The target was a DNA-binding Xre family transcriptional regulator from Pseudonocardiaceae, possibly just one domain of it.

Target sequence: MQIEWRLRKVMASRDIWSATELRELLMQRVGFEISLQSVSDLVKKQPVQVKMATLQALCTTLQCTPNELFGIDTPRDVSLVEPDDAKSRDET

Starting minibinder: GEKELKAAALKTFDEALKKIGAAGKKLVLKAKSKEEKLKVQNQVRDAASDVEDGIVLKMEKLLSPSMLQSLAKGLIARHRNFMRRFVRFAAQN

All the structures and effects on binding here came from computer prediction, not from measurements at the bench.

## Trial 1: Lys58Glu

We begin with Lys58Glu, which left predicted target engagement comparable to that of the starting design, our running best. This position in the binder's second helix made no lasting contact with the target as either lysine or glutamate, which probably explains why reversing its charge mattered so little. The change was not kept.

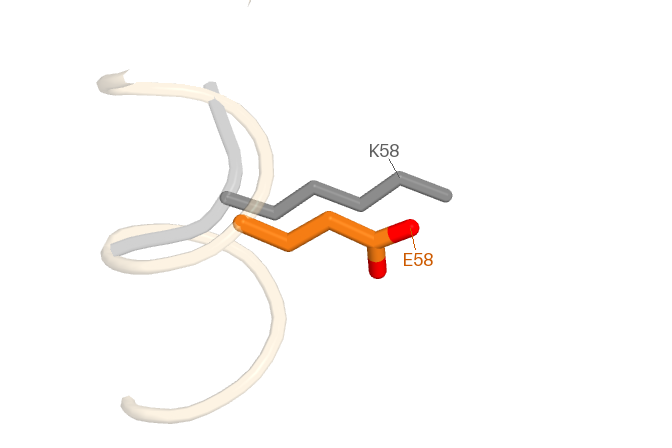
Lys58Glu, with the old side chain in gray and the new in orange; target residues, blue in these close-ups, are too distant to appear here. Only one of the repeated predictions is pictured each time, with dashes for its possible hydrogen bonds; some don't hold up in repeat predictions, and the text doesn't count them.

## Trial 2: Arg84Thr

Arg84Thr gave what was probably a worse binder, by the prediction, and was dropped. From the binder's third helix, Arg84 had formed a salt bridge with Asp15 in a target loop. Threonine, short and uncharged, made no stable contact. The binder's Asp53 also rearranged its hydrogen bonds, but the missing charge pair was the simplest explanation.

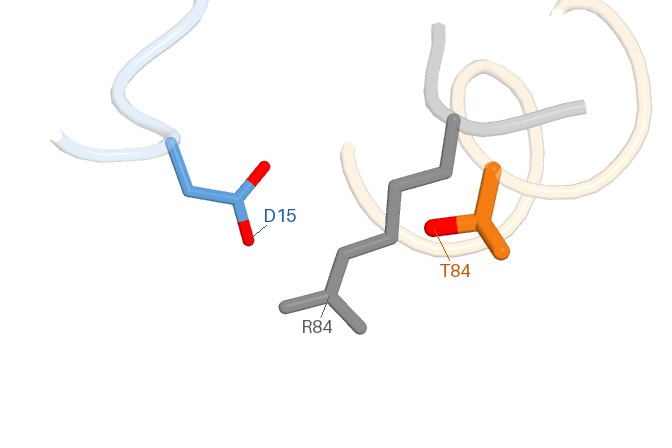
Arg84Thr, shown with the target's Asp15.

## Trial 3: Asp46Ser

With the running best as the baseline, Asp46Ser held predicted affinity about level. In the second helix, serine gave up the aspartate's salt bridge to the target's Arg8. But the pose shifted, and the binder's Arg45 left Arg8, a like charge, to pair with the target's Asp15. The gain may have offset the loss. We stayed with aspartate.

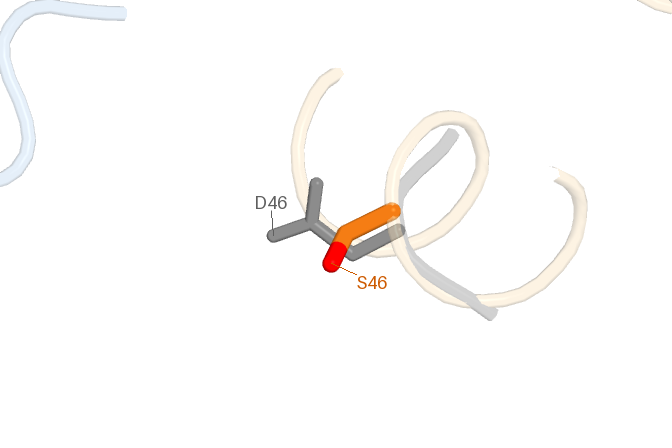
Asp46Ser, with the old binder laid onto the new pose and no target residue near enough to draw.

## Trial 4: Arg80Leu

Arg80Leu reduced predicted engagement relative to the running best. Arg80, in the third helix, had been doing double duty: it lay against the target's Asp15 and Trp17 and formed a salt bridge with its Glu21. Leucine kept only the contact with Asp15. This acidic patch seemed to favor both the reach and the charge of arginine, which stayed.

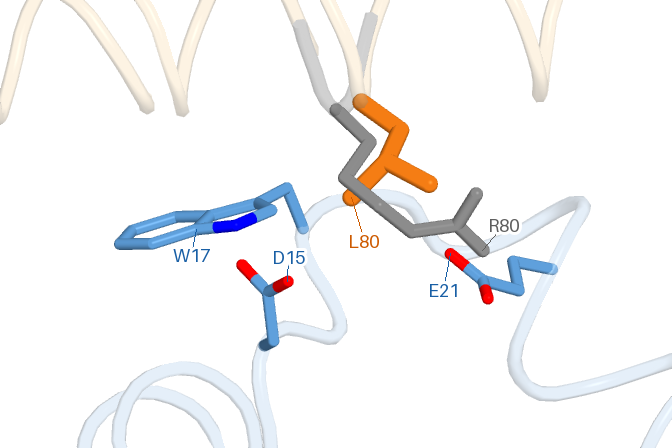
Arg80Leu, shown with the target's Asp15, Trp17 and Glu21.

## Trial 5: Asp53Glu

Next came Asp53Glu, predicted to be a far better binder. In the second helix, Asp53 had rested against the target's Leu36, hydrogen bonded to its Thr20 and Ser40, and paired with its Lys44. Glutamate kept all of that except the bond to Thr20. Meanwhile, the binder's Arg45 gained hydrogen bonds to the target backbone at Arg8 and Trp17.

So why the gain? Perhaps the extra methylene let the acid reach Ser40 and Lys44 while the rest of the helix settled more comfortably. This design became the running best, and Glu53 was carried forward.

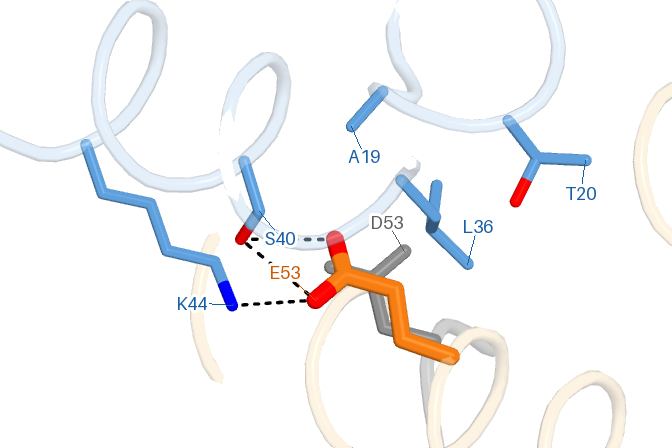
Asp53Glu, shown with the target's Thr20, Leu36, Ser40 and Lys44.

## Trial 6: Glu53His

Against that new baseline, Glu53His lowered predicted affinity sharply. Histidine still touched the target's Leu36 and found a hydrogen bond to its Gln37, but it lost both Ser40 and the salt bridge to Lys44. A largely neutral ring was apparently a poor substitute for an acid facing a lysine, so we kept glutamate.

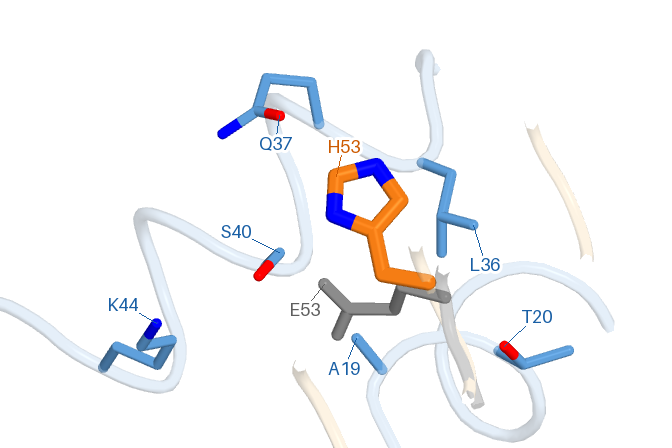
Glu53His, shown with the target's Leu36, Gln37, Ser40 and Lys44.

## Trial 7: Glu52Asp

One position along, Glu52Asp left predicted engagement much like that of the running best. Glu52 had hydrogen bonded to the target's Ser18 and Thr20. The shorter aspartate held only Thr20, while the binder's Gln69 picked up a hydrogen bond to the target's Glu24. A carboxylate that still reached Thr20 appeared to be enough, but the change was not adopted.

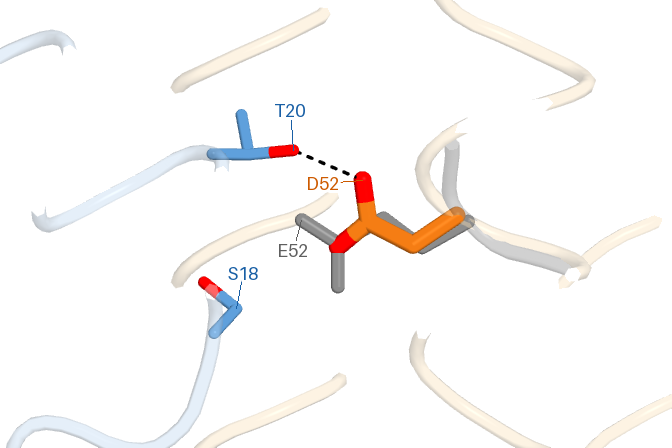
Glu52Asp, shown with the target's Ser18 and Thr20.

## Trial 8: Arg84Leu

Arg84Leu was modelled as a much worse binder and was set aside. The salt bridge to the target's Asp15 disappeared, and leucine only grazed Asp15 and Trp17. Neither a small polar residue nor a greasy one had now replaced this arginine, suggesting that its long, positively charged side chain was what counted.

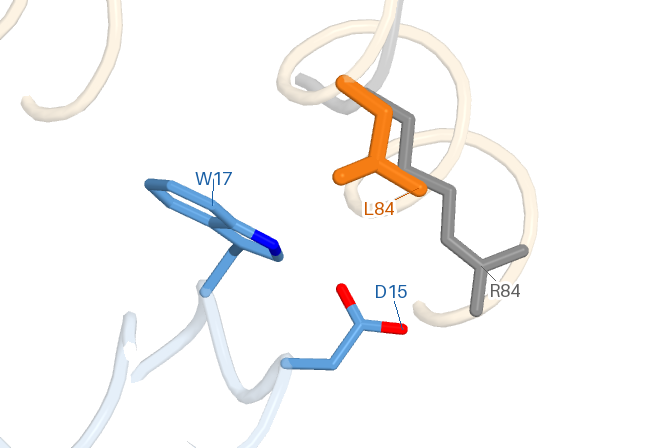
Arg84Leu, shown with the target's Asp15 and Trp17.

## Trial 9: Glu52Thr

Measured against the running best in the prediction, Glu52Thr cut affinity steeply. Threonine lost the hydrogen bonds to the target's Ser18 and Thr20 and merely brushed Thr20. Recall that aspartate had been tolerated here. The likely difference was the carboxylate, a good acceptor for hydroxyl groups, which a short, neutral side chain could not mimic. Glu52 stayed.

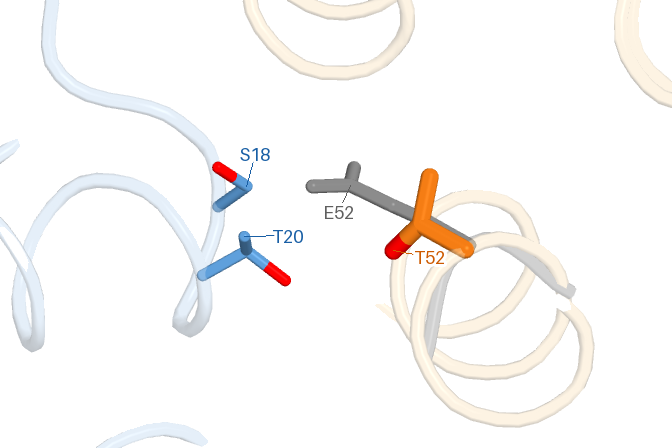
Glu52Thr, shown with the target's Ser18 and Thr20.

## Trial 10: Met83Leu

Met83Leu greatly reduced predicted engagement relative to the running best. Both residues, in the third helix, packed against the target's Trp17, so the contacts alone did not explain it. One possibility was that flexible, sulfur-containing methionine fitted the indole ring in a way that branched leucine could not. We kept methionine.

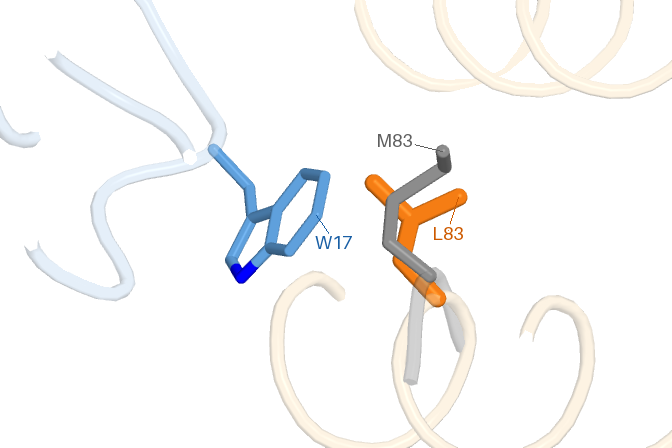
Met83Leu, shown with the target's Trp17.

## Trial 11: Leu68Phe

Leu68Phe was probably a neutral change, according to the prediction. Neither side chain at this third-helix position kept in touch with the target. Elsewhere, the binder's Leu57 came to rest against the target's Leu36, with no evident benefit. The larger ring seemed to be accommodated away from the interface, and the running best stood.

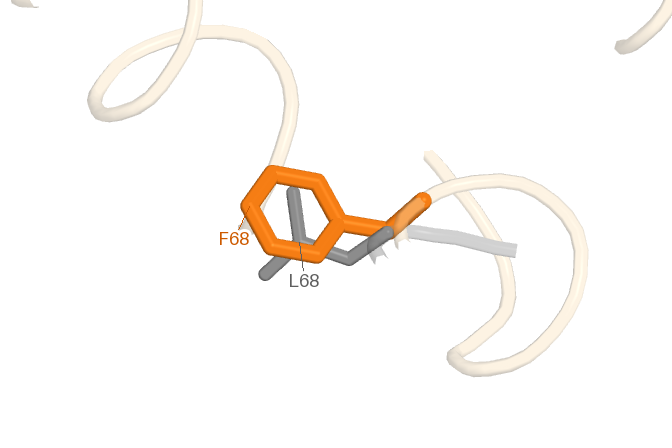
Leu68Phe, with no target residue close enough to be drawn.

## Trial 12: Val56Thr

With the running best as the baseline, Val56Thr lowered predicted affinity. These side chains have nearly the same shape, and both sat against the target's Leu36 from the second helix. But threonine swaps a methyl for a hydroxyl, which plausibly suited that nonpolar neighbor less well. The binder's Glu52 also lost its hydrogen bond to the target's Ser18. Valine stayed.

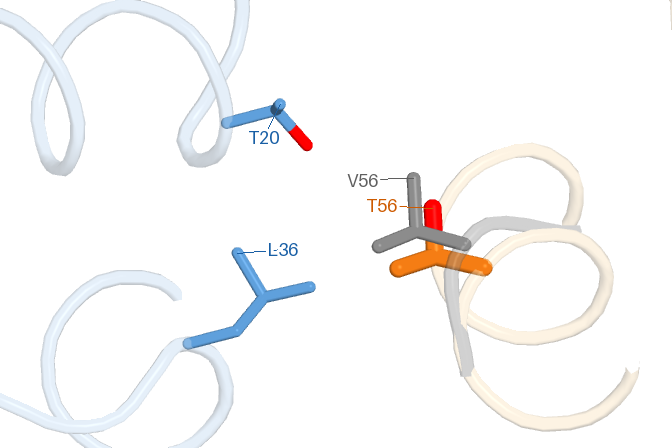
Val56Thr, shown with the target's Thr20 and Leu36.

## Trial 13: Glu53Lys

Glu53Lys left predicted engagement far below that of the running best, and it was discarded. The variant could not be placed reliably on the target, so we had no new contacts to read. It did put a positive charge where an acid had paired with the target's Lys44, making repulsion a reasonable guess.

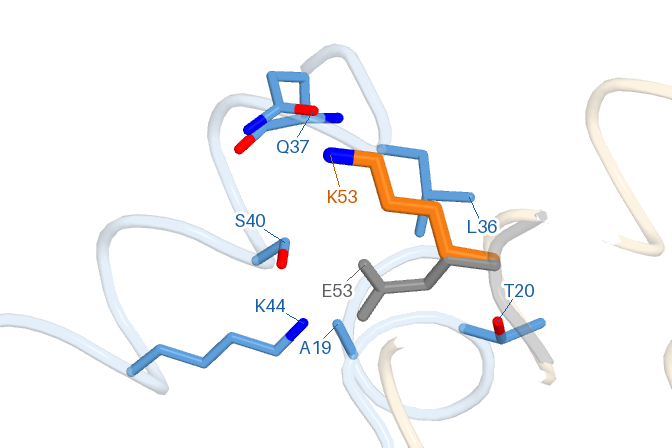
Glu53Lys laid onto the earlier design's pose, shown with the target's Leu36, Ser40 and Lys44.

## Trial 14: Ile76Arg

Ile76Arg was expected to bind much less well. In the third helix, Ile76 had nestled against the target's Thr20 and Glu21. Arginine kept Glu21 and even made a salt bridge to Glu24, but it left Thr20, and the binder's Val56 came away from the target's Leu36. The new charge pair apparently could not pay for the lost packing, and isoleucine remained.

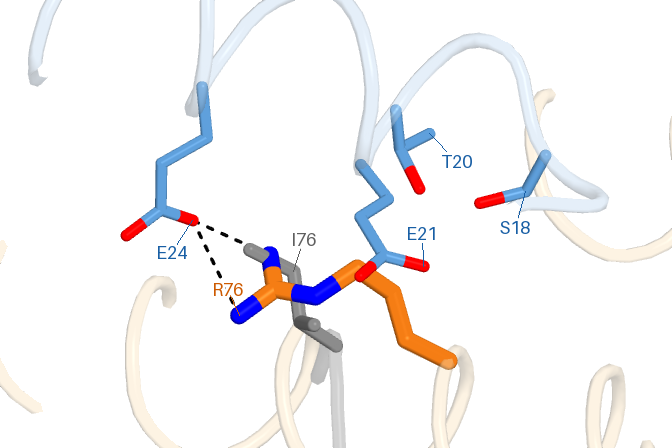
Ile76Arg, shown with the target's Thr20, Glu21 and Glu24.

## Trial 15: Arg80Pro

Compared with the running best, Arg80Pro brought a large drop in predicted affinity. Proline still touched the target's Asp15 and Trp17, but the salt bridges that arginine made to Asp15 and Glu21 in this design were gone, as was the bond from the binder's Glu52 to the target's Ser18. Like leucine, proline removed the charge, and it may also have strained the helix. It was not kept.

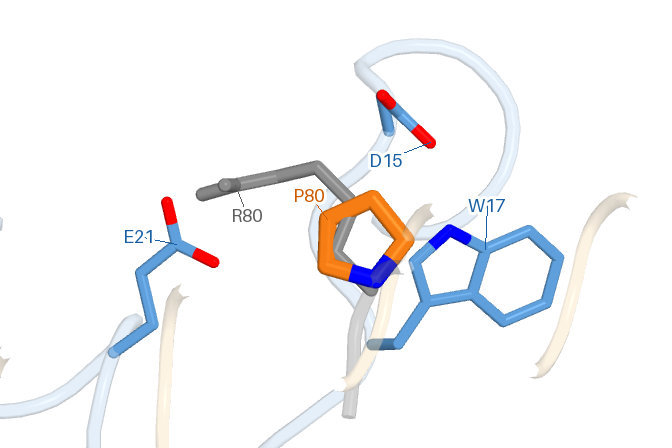
Arg80Pro, shown with the target's Asp15, Trp17 and Glu21.

## Trial 16: Asn42Phe

Asn42Phe reduced predicted engagement relative to the running best. Asn42, in the second helix, had only skimmed the target's Arg8, whereas phenylalanine spread over Arg8, Lys9 and Ala12. Yet the binder's Arg45 lost both its packing against Arg8 and its hydrogen bond to that residue's backbone. The ring may have displaced a more useful neighbor, and asparagine stayed.

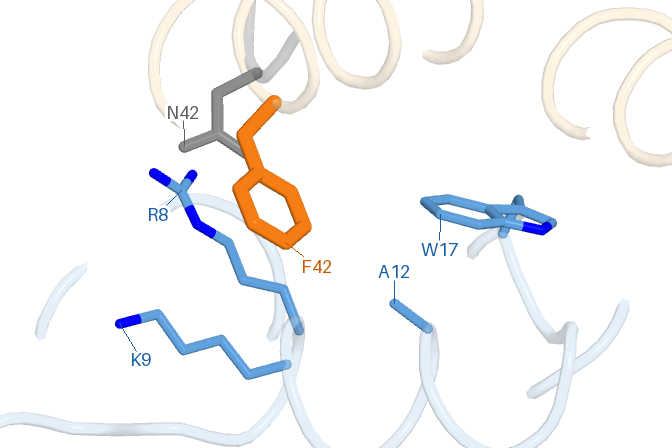
Asn42Phe, shown with the target's Arg8, Lys9, Ala12 and Trp17.

## Trial 17: Asp46Glu

Asp46Glu came out of the prediction as a far worse binder and was dropped. The salt bridge to the target's Arg8 survived, so the contacts offered no explanation. Since serine had been tolerated in the starting design, length may have mattered more than charge here. Notice that the same lengthening had had the opposite predicted effect at binder position 53.

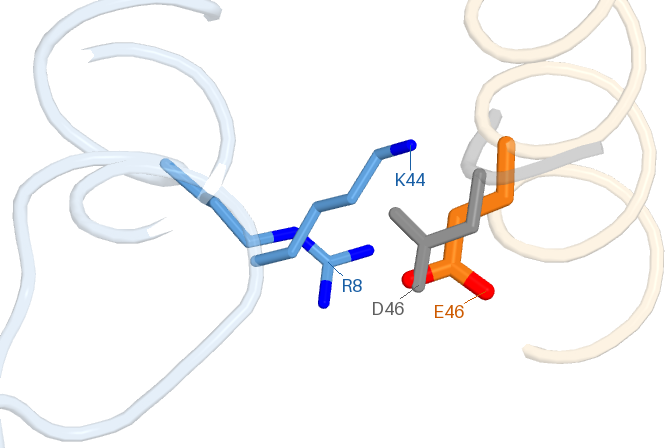
Asp46Glu, shown with the target's Arg8 and Lys44.

## Trial 18: Glu52Arg

Taking the running best as the baseline, Glu52Arg lowered predicted affinity severely, and no trustworthy pose emerged. Arginine is bulky and donates hydrogen bonds, so it presumably could not stand in for an acid accepting them from the target's Ser18 and Thr20. That fitted the aspartate and threonine results, and we kept Glu52.

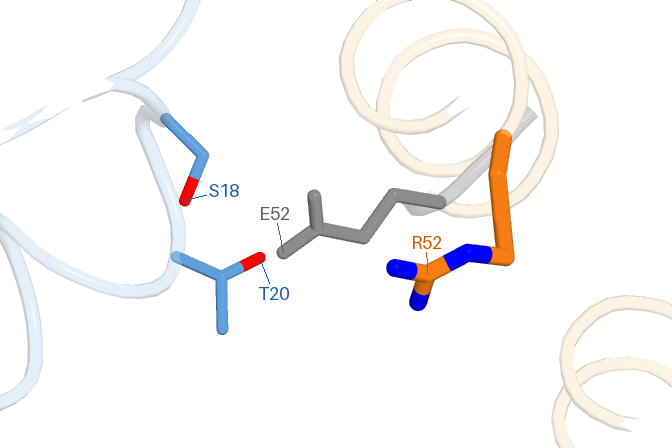
Glu52Arg, shown with the target's Ser18 and Thr20.

## Trial 19: Ala72Lys

Ala72Lys improved predicted engagement relative to the running best. From the third helix, alanine had hardly reached the target's Thr20 and Glu24. Lysine lay along Thr20 and formed a salt bridge with Glu24, despite the like charge of the target's Arg23 nearby. Elsewhere, the binder's Asn42 and Leu57 settled against the target's Arg8 and Leu36, and its Arg45 bonded to the backbone of the target's Ile16.

Unlike Ile76Arg, this change reached Glu24 without giving up existing packing, which may be why it helped. It became the running best.

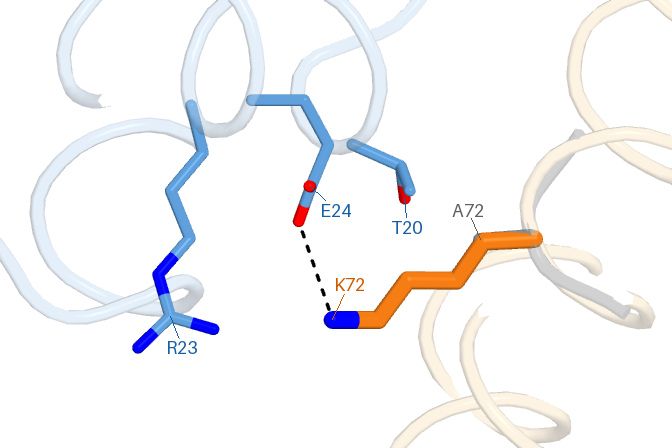
Ala72Lys, shown with the target's Thr20, Arg23 and Glu24.

## What the predictions favored

The best design overall carried Asp53Glu and Ala72Lys. It was predicted to bind far better than the starting design, with a confidently modelled interface.

Final sequence: GEKELKAAALKTFDEALKKIGAAGKKLVLKAKSKEEKLKVQNQVRDAASDVEEGIVLKMEKLLSPSMLQSLKKGLIARHRNFMRRFVRFAAQN

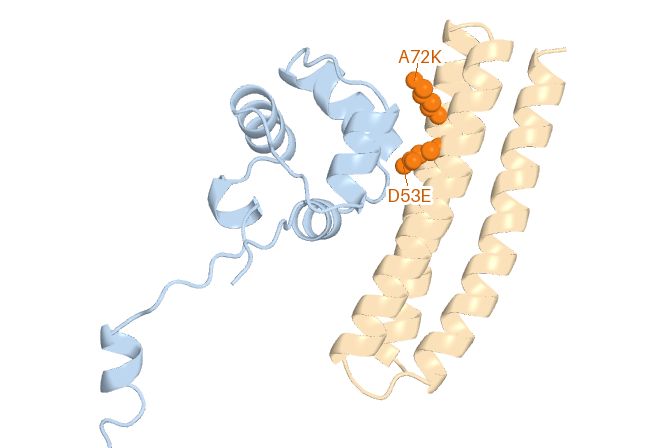
The final complex, with the target in pale blue, the binder in pale orange, and the side chains changed by Asp53Glu and Ala72Lys as orange spheres.

So what did this target want? From the binder's second helix, the predictions favored acids of the right length: glutamate at 53 for the target's Ser40 and Lys44, and either glutamate or aspartate at 52 for its Thr20. At 46, facing the target's Arg8, they preferred aspartate to glutamate. They also favored nonpolar valine at 56 against the target's Leu36, and room for the binder's Arg45 to reach the target backbone.

From the third helix, they favored long positive side chains, Lys72, Arg80 and Arg84, facing the target's Glu24, Glu21 and Asp15 respectively. Among those charges, they preferred the binder's Ile76 against the target's Thr20 and Glu21, and its Met83 against the target's Trp17.

The things to avoid, by these predictions, were losing the acid at binder position 52 or 53, removing the arginine at 80 or 84, and adding a bulky ring at 42 or an arginine at 76 that won new contacts at the expense of existing ones. Even conservative swaps at 46, 56 and 83 were predicted to be costly, so keeping a contact was no guarantee of keeping the fit.